Fitting a minibinder to a nematode SCP domain

The surface this binder covers is made of two helices and a neighboring stretch of strand and loop, where glutamines and charged side chains lie among valines, prolines and aromatic rings. It belongs to an SCP domain-containing protein from Rhabditida, and the sequence here may be a single domain of it.

The target sequence: MDSTFVDKFVMAHNQYRLQHGVPELQQDEELTELAQQWAEKLARKKHLSYCEIPGIGENITFFPVDIPPEVAVQHWYGEHVKYEYETPGWQAGTNYFTQIVWKSTRSIGIGTARVPEDDIESDANENCTKRVHKSKREDSSLKNQQVVVAFYRPAGNSNRSGQFHANVSKPKEP

The starting design, a minibinder of 65 residues: SSDSFFPGFPDPEYRRLMLAMWEAFRAGDDEAFKRAFEAFSAYLNRVFGDRGLTEEFFLEFFRRP

Co-folded model of the target and the binder:
Amino acid sequence: MDSTFVDKFVMAHNQYRLQHGVPELQQDEELTELAQQWAEKLARKKHLSYCEIPGIGENITFFPVDIPPEVAVQHWYGEHVKYEYETPGWQAGTNYFTQIVWKSTRSIGIGTARVPEDDIESDANENCTKRVHKSKREDSSLKNQQVVVAFYRPAGNSNRSGQFHANVSKPKEP
Amino acid sequence: SSDSFFPGFPDPEYRRLMLAMWEAFRAGDDEAFKRAFEAFSAYLNRVFGDRGLTEEFFLEFFRRP
Repeated sequence: MDSTFVDKFVMAHNQYRLQHGVPELQQDEELTELAQQWAEKLARKKHLSYCEIPGIGENITFFPVDIPPEVAVQHWYGEHVKYEYETPGWQAGTNYFTQIVWKSTRSIGIGTARVPEDDIESDANENCTKRVHKSKREDSSLKNQQVVVAFYRPAGNSNRSGQFHANVSKPKEP
Repeated sequence: SSDSFFPGFPDPEYRRLMLAMWEAFRAGDDEAFKRAFEAFSAYLNRVFGDRGLTEEFFLEFFRRP
């Protein structure tokens, strides 16, 4: 993975975080290695599943194209249009956004892999031992996909009382 | 001097177009969604030169639990 990709990915996160008045994330080499290993497994598996390492948050998407890092981050941030600040808490389809701007998260790691066309059997049963989600569906758009994995520590999106209120702030006015 | 590595955040045009798609999706208005997606696709092509993201990709995005 190109270091320019990682730098732009982190910079894009930190531009959104600046707009929300929260501290910058630091790139973490251990998280990046874990995210890269997971991205490579997902590319062979061709189905989304979460690694579920305790204490690590996850944003994962299969893109149907080779995606620039800033567009991938912009895509995840786009869930902000759904989030209602007046009722803080877990809200369906907003977790990509809330993780990006989660105030107490400090570190980020990034992995990406191209999805190969051959039928390579994959194993998603590693230090990510818990079963979560997987998709059985495969279509022709998946043949040219790139999977992007971001890992975050400490994990955001805690459903404990007060956590969303404390960690997901409104953006600054322009 | 500000760098244009990434358009301002949130980019007002990006936000407006994402919101239009979300509102059309919530309303179940397929024609409005298609129009909003076409405008969004044109925006992305102008900014990044990328034409690979599809209407179905954004429908799946908005369907996420």

Every structure and binding effect described here is predicted by computer, and none has been measured in a laboratory. In each round, a script mutates the baseline, meaning the best design so far, and the variant is compared with it.

Round 1 makes the mutation Phe9Val in the binder's opening loop, and predicted affinity decreases. Valine is smaller than phenylalanine and offers less nonpolar surface, but neither design settles into a reliable position on the target, so contacts cannot explain the difference. The starting design remains the baseline.

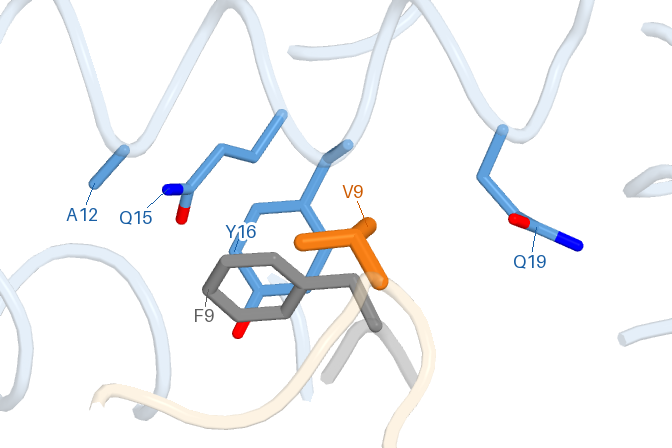
Phe9Val, with the old side chain in gray, the new one in orange, and target residues Ala12, Gln15, Tyr16 and Gln19 in blue. In every panel, a dashed line is a polar contact in that particular model; the text counts only contacts that most of the models share.

In round 2, Arg51Ile changes the loop after the binder's second helix, and the modelled interface improves greatly. The binder now takes a well-defined position, with its Ile51 against the target's Pro68 and Val71. Both are nonpolar, so a compact hydrocarbon side chain probably suits them better than a long, charged arginine. Ile51 joins the baseline.

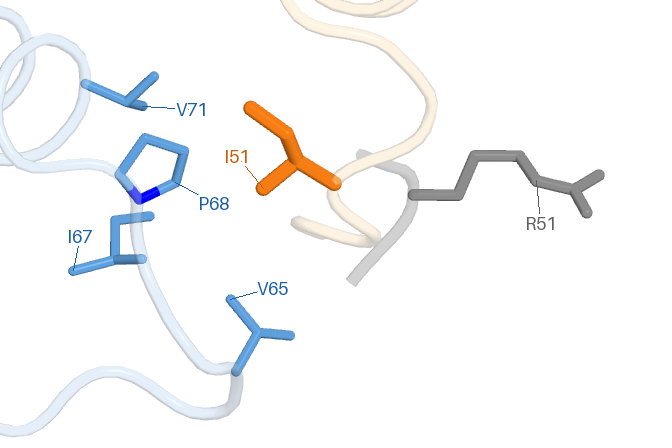
Arg51Ile beside the target's Val65, Ile67, Pro68 and Val71.

Round 3 pairs Tyr14Gln with Gly52Tyr and is predicted to impair binding severely. In the baseline, Tyr14 on the binder's first helix rests on the target's Gln74 and hydrogen bonds to the backbone of Gln74 and Gly78, while the binder's loop residue Gly52 just grazes target Val65. The variant has no reliable placement. Losing the ring or crowding the loop could each be responsible, and both mutations are dropped.

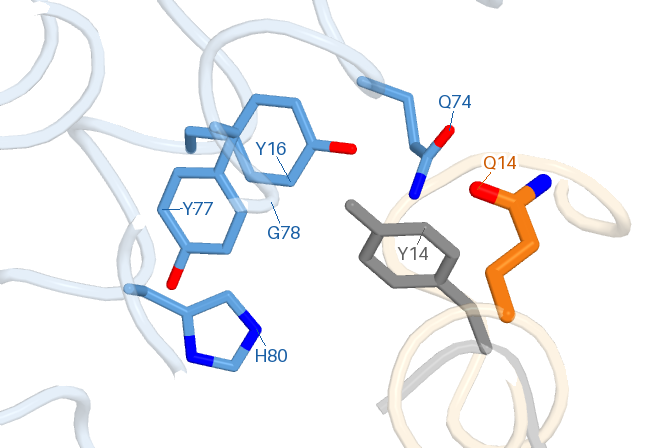
Tyr14Gln with target residues Tyr16, Gln74, Tyr77, Gly78 and His80.

Round 4 tries Phe48Tyr in the binder's second helix, and the modelled interface deteriorates. Either ring lies against the target's Glu70 and Val71, and the added hydroxyl finds no hydrogen bond on the target. An unpartnered polar group may be costly here, even though the binder's Phe6 and Phe9 pick up contacts elsewhere. The baseline is unchanged.

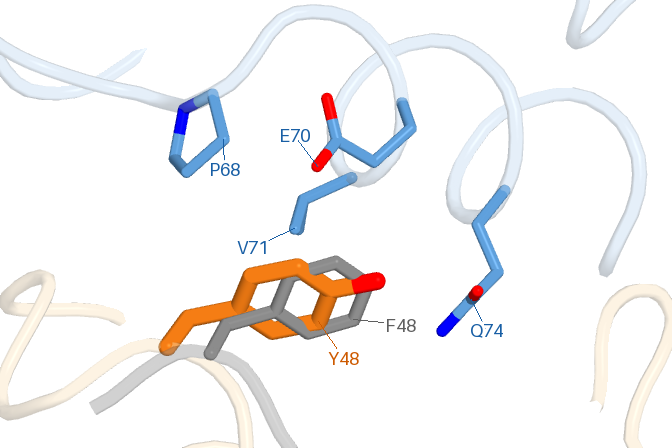
Phe48Tyr near the target's Pro68, Glu70, Val71 and Gln74.

Phe61Gln, in the binder's third helix, is round 5, and it is predicted to diminish binding. The phenylalanine touches the target's His75, Gly78 and Glu79. Glutamine keeps only His75, adding a hydrogen bond to it, and the binder shifts on the surface. That bond apparently does not repay the loss of a broad ring, and the mutation is set aside.

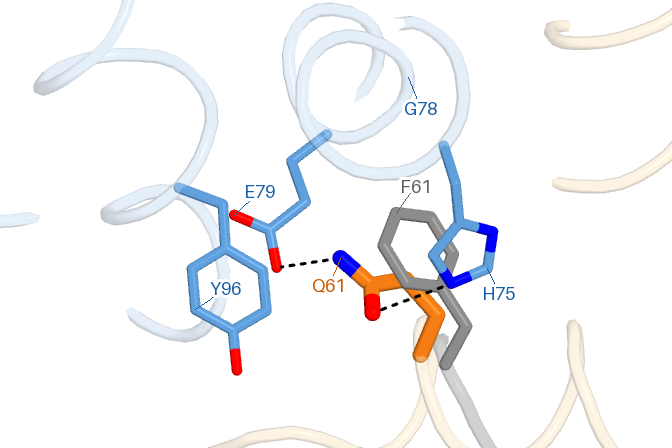
Phe61Gln among target residues His75, Gly78, Glu79 and Tyr96.

Round 6 combines Trp22Asp and Leu53Trp, and predicted affinity decreases sharply. Trp22, on the binder's first helix, had covered the target's Val81 and Lys82, while the binder's loop residue Leu53 had nestled against target Pro64 and Ile67. The variant no longer docks in a dependable way. One mutation trades a large ring for a small charge and the other adds bulk, but their effects cannot be separated. Neither is kept.

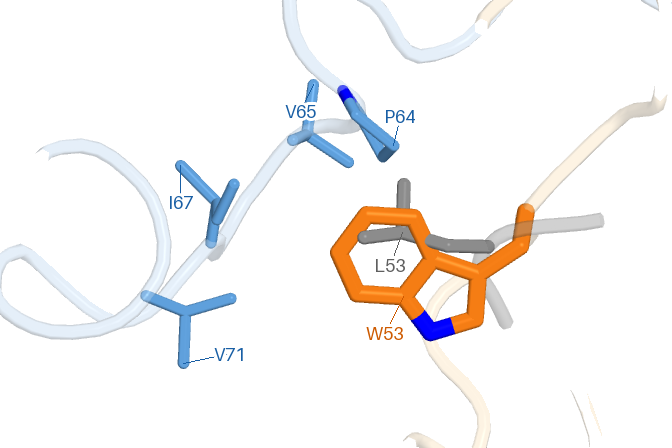
Leu53Trp beside the target's Pro64, Val65, Ile67 and Val71.

With Phe5Tyr and Phe6Ile in round 7, predicted affinity stays about the same. Position 5 of the binder's opening loop only brushes the target with either ring. The binder's Phe6 sits against target Ala12, Tyr16 and Glu70, whereas isoleucine merely skims Gln15. Losing that packing costs surprisingly little, perhaps because the binder's Leu53 gains contact with target Val65. The baseline keeps both phenylalanines.

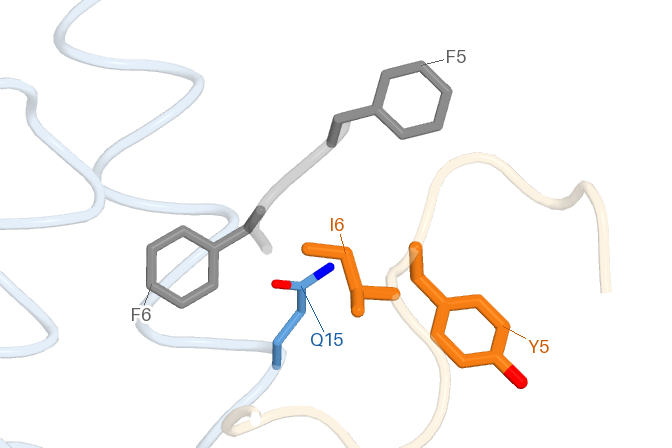
Phe6Ile and Phe5Tyr near target Gln15, with the old binder laid onto the new pose.

Round 8 brings Phe61Trp, which is predicted to stabilize the complex. Tryptophan retains the contacts with the target's His75 and Glu79, gives up Gly78, and reaches Trp76 and Tyr96. Elsewhere, the binder's Arg15, Glu56 and Phe58 gain contacts too. Taken with the glutamine of round 5, this suggests a site that rewards a wide aromatic face. Trp61 is carried forward.

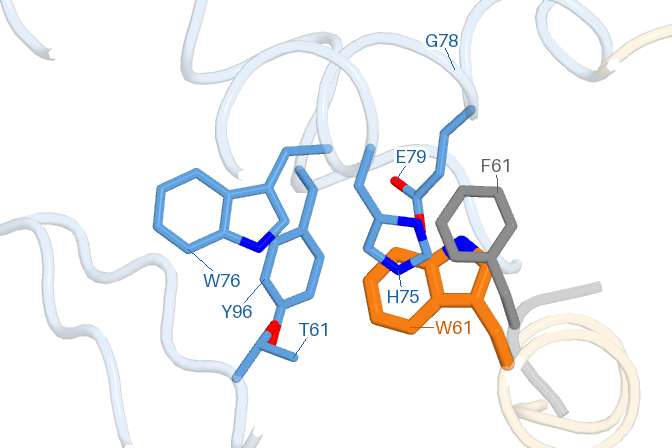
Phe61Trp with target residues Thr61, His75, Trp76, Gly78, Glu79 and Tyr96.

In round 9, Pro10Asp and Phe48Tyr arrive together, and predicted affinity increases. In the binder's opening loop, proline had leaned on the target's Gln19, while aspartate only grazes Gln19 and Pro174. The binder's Tyr48 keeps target Val71 but exchanges Glu70 for Gln74, with which it forms a hydrogen bond. The backbone of the binder's Gly8 now bonds to that glutamine as well.

Unlike in round 4, the tyrosine has a polar partner, which may explain the different outcome. Asp10 and Trp61 are both new since then, however, so no single mutation can take the credit. Asp10 and Tyr48 enter the baseline.

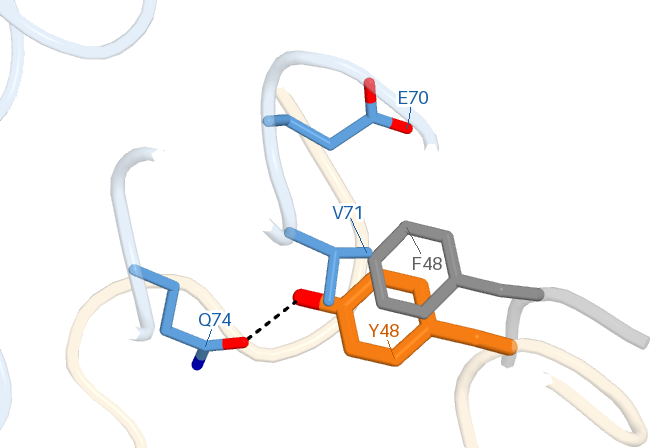
Phe48Tyr beside the target's Glu70, Val71 and Gln74.

Round 10 places Leu44Met in the binder's second helix and is predicted to boost binding. Leucine has no consistent contact with the target, and methionine only just reaches its Val71. Meanwhile the binder's Phe6 gains contact with target Gln74, and the binder's Tyr14 loses its hydrogen bond to that residue's backbone. The flexible methionine may let its neighbors settle, though the contacts offer no clear explanation. Met44 is kept.

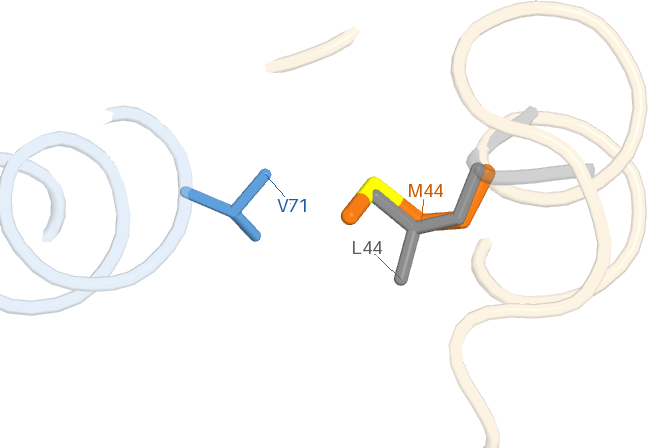
Leu44Met next to target Val71.

Round 11 tests Phe9Thr, and the modelled interface deteriorates badly. The binder's Phe9 lies across the target's Gln15, Tyr16 and Gln19. Threonine touches the latter two and Tyr77 but misses Gln15, and the binder's Phe5 and Phe6 lose contacts as well. Valine also fared poorly here, so the large ring may be bracing the whole loop. Phe9 stays.

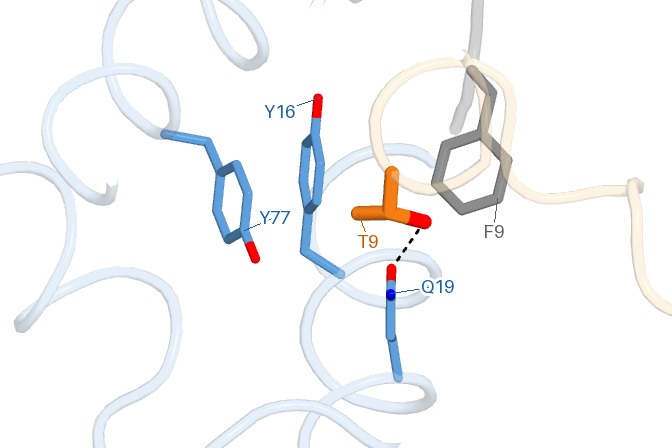
Phe9Thr near target Tyr16, Gln19 and Tyr77, with the old binder laid onto the new pose.

Gly8Leu, in round 12, leaves predicted binding essentially unchanged. This binder loop position hydrogen bonds to the target's Gln74 through its backbone, which leucine can do just as glycine does. Other gains and losses seem to cancel, with the binder's Tyr48, for example, moving its hydrogen bond from target Gln74 to Glu70. The baseline retains glycine.

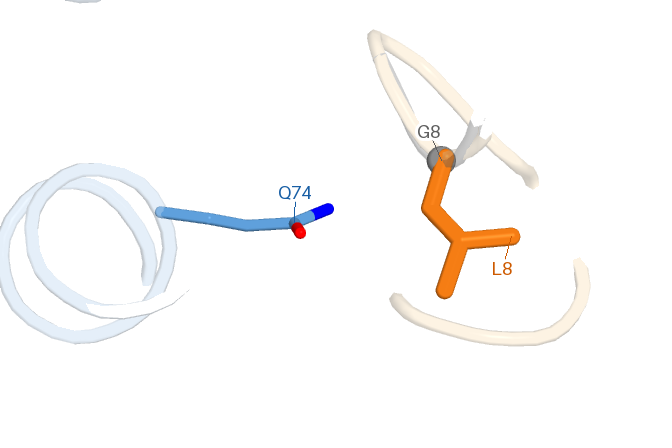
Gly8Leu beside target Gln74.

Round 13 makes two mutations in the opening loop, Phe5Gly and Asp10Phe, and the pair is predicted to destabilize the complex. Glycine removes a ring that now rests on the target's Met11 and Gln15. The binder's Asp10, which in this baseline hydrogen bonds to target Gln19, gives way to a ring touching Gln19, Tyr77 and Pro171. That new packing apparently fails to offset the losses, which extend to the binder's Phe6 and Phe9. Either mutation could be at fault, and both are discarded.

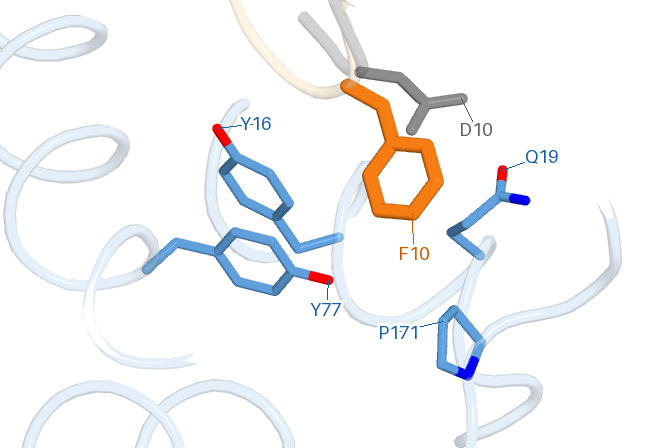
Asp10Phe among the target's Tyr16, Gln19, Tyr77 and Pro171.

In round 14, Glu56Arg and Trp61Arg alter the binder's third helix, and predicted affinity decreases steeply. Glu56 has no lasting target contact, whereas Trp61 engages the target's His75, Trp76, Glu79 and Tyr96. With both arginines, the binder cannot be placed reliably. The earlier results at position 61 make the lost ring the likelier cause, although the charge reversal at 56 is not tested alone. The baseline stands.

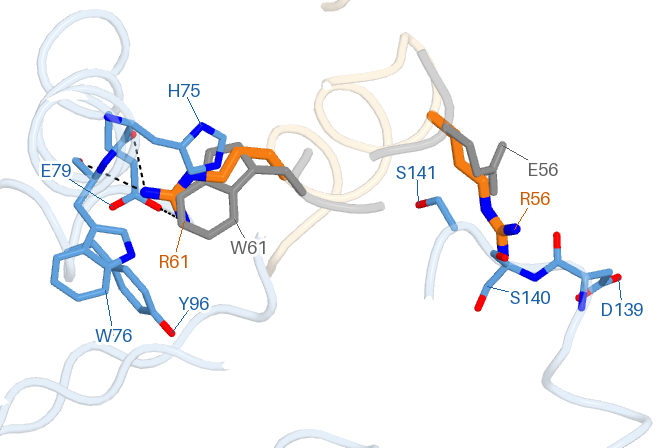
Trp61Arg and Glu56Arg with target residues including His75, Trp76, Glu79 and Tyr96.

Round 15 introduces Tyr14Leu, which is predicted to diminish binding greatly. By now the binder's Tyr14 simply rests against the target's Gln74, yet with leucine no trustworthy arrangement of the complex emerges. Being hydrophobic seems insufficient here. The flat ring itself may matter, a reading that also fits the glutamine variant of round 3. Tyr14 remains.

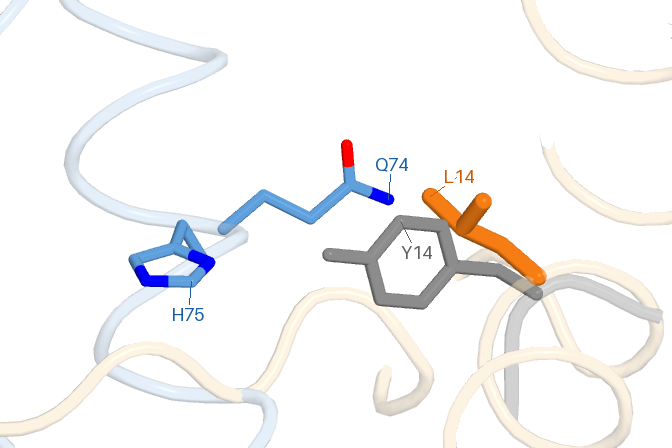
Tyr14Leu near target Gln74 and His75, with the variant laid onto the earlier design's pose.

With Ser4Tyr in round 16, the modelled interface holds about level. Serine, near the start of the binder's opening loop, skims the target's Gln15. Tyrosine lies against target Met11 and Gln15 and adds a backbone hydrogen bond to the latter, but the binder's Phe5 loses its own contact with Gln15. One ring may simply be taking over from its neighbor, and the mutation is not adopted.

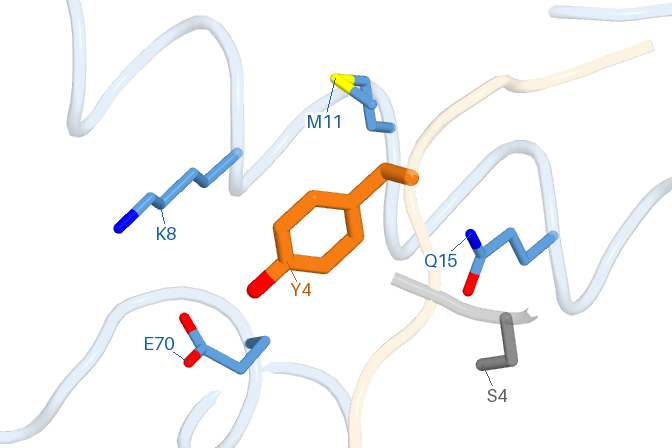
Ser4Tyr near target Lys8, Met11, Gln15 and Glu70, with the old binder laid onto the new pose.

Round 17 tries Tyr48Gln and is predicted to destabilize the complex substantially. Tyrosine spans the target's Val71 and Gln74 and hydrogen bonds to Gln74, while glutamine touches only Val71. The binder's Phe6, Leu53 and Phe57 also lose contacts, although its Ile51 regains target Val71. Glutamine can form hydrogen bonds, but it probably lacks the reach and rigidity that the ring supplies here. The baseline keeps Tyr48.

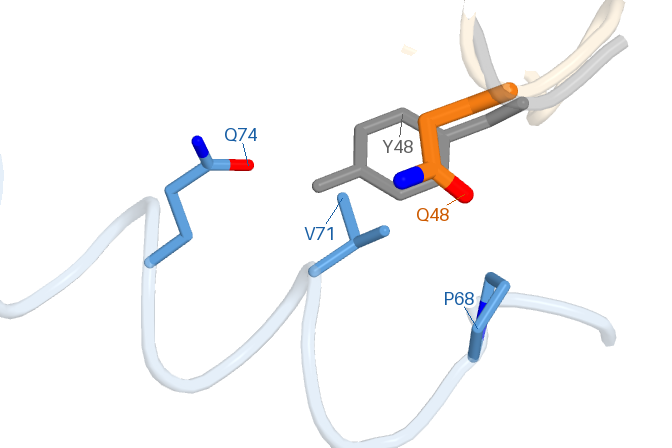
Tyr48Gln beside the target's Pro68, Val71 and Gln74.

The best design overall is the baseline from round 10, carrying Pro10Asp, Leu44Met, Phe48Tyr, Arg51Ile and Phe61Trp. It is predicted to bind far better than the start, and its interface is modelled with confidence.

Its sequence: SSDSFFPGFDDPEYRRLMLAMWEAFRAGDDEAFKRAFEAFSAYMNRVYGDIGLTEEFFLEWFRRP

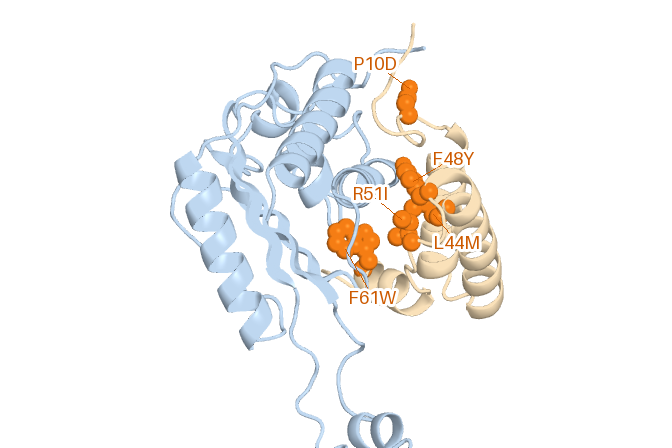
The whole final complex, with the target in pale blue, the binder in pale orange, and the side chains that differ from the start as orange spheres.

For this target, the predictions favor a binder that lays aromatic rings along the helices and aliphatic side chains on the adjoining loop. On that loop, the binder's Ile51 meets target Pro68, and its Leu53 meets target Pro64 and Ile67. Among the binder's rings, Trp61 covers the target's His75, Trp76, Glu79 and Tyr96, Phe9 covers its Gln15, Tyr16 and Gln19, and Tyr14 rests on its Gln74. The binder's Trp22 and Phe57 extend the interface, though neither is tested alone.

Polar groups appear favored where they have a partner. Tyrosine suits binder position 48 when it can hydrogen bond to the target, as it does with Gln74, and the binder's Asp10 pairs with target Gln19, although its separate contribution is unknown. Methionine is preferred over leucine at binder position 44 for reasons the contacts leave unclear.

The predictions argue against arginine at binder position 51, and against replacing the rings at 9, 14, 48 or 61 with smaller side chains, even ones able to hydrogen bond. Extra bulk at binder positions 4 and 8 is tolerated but brings no predicted gain, so any new contact is best weighed against what the rest of the binder gives up.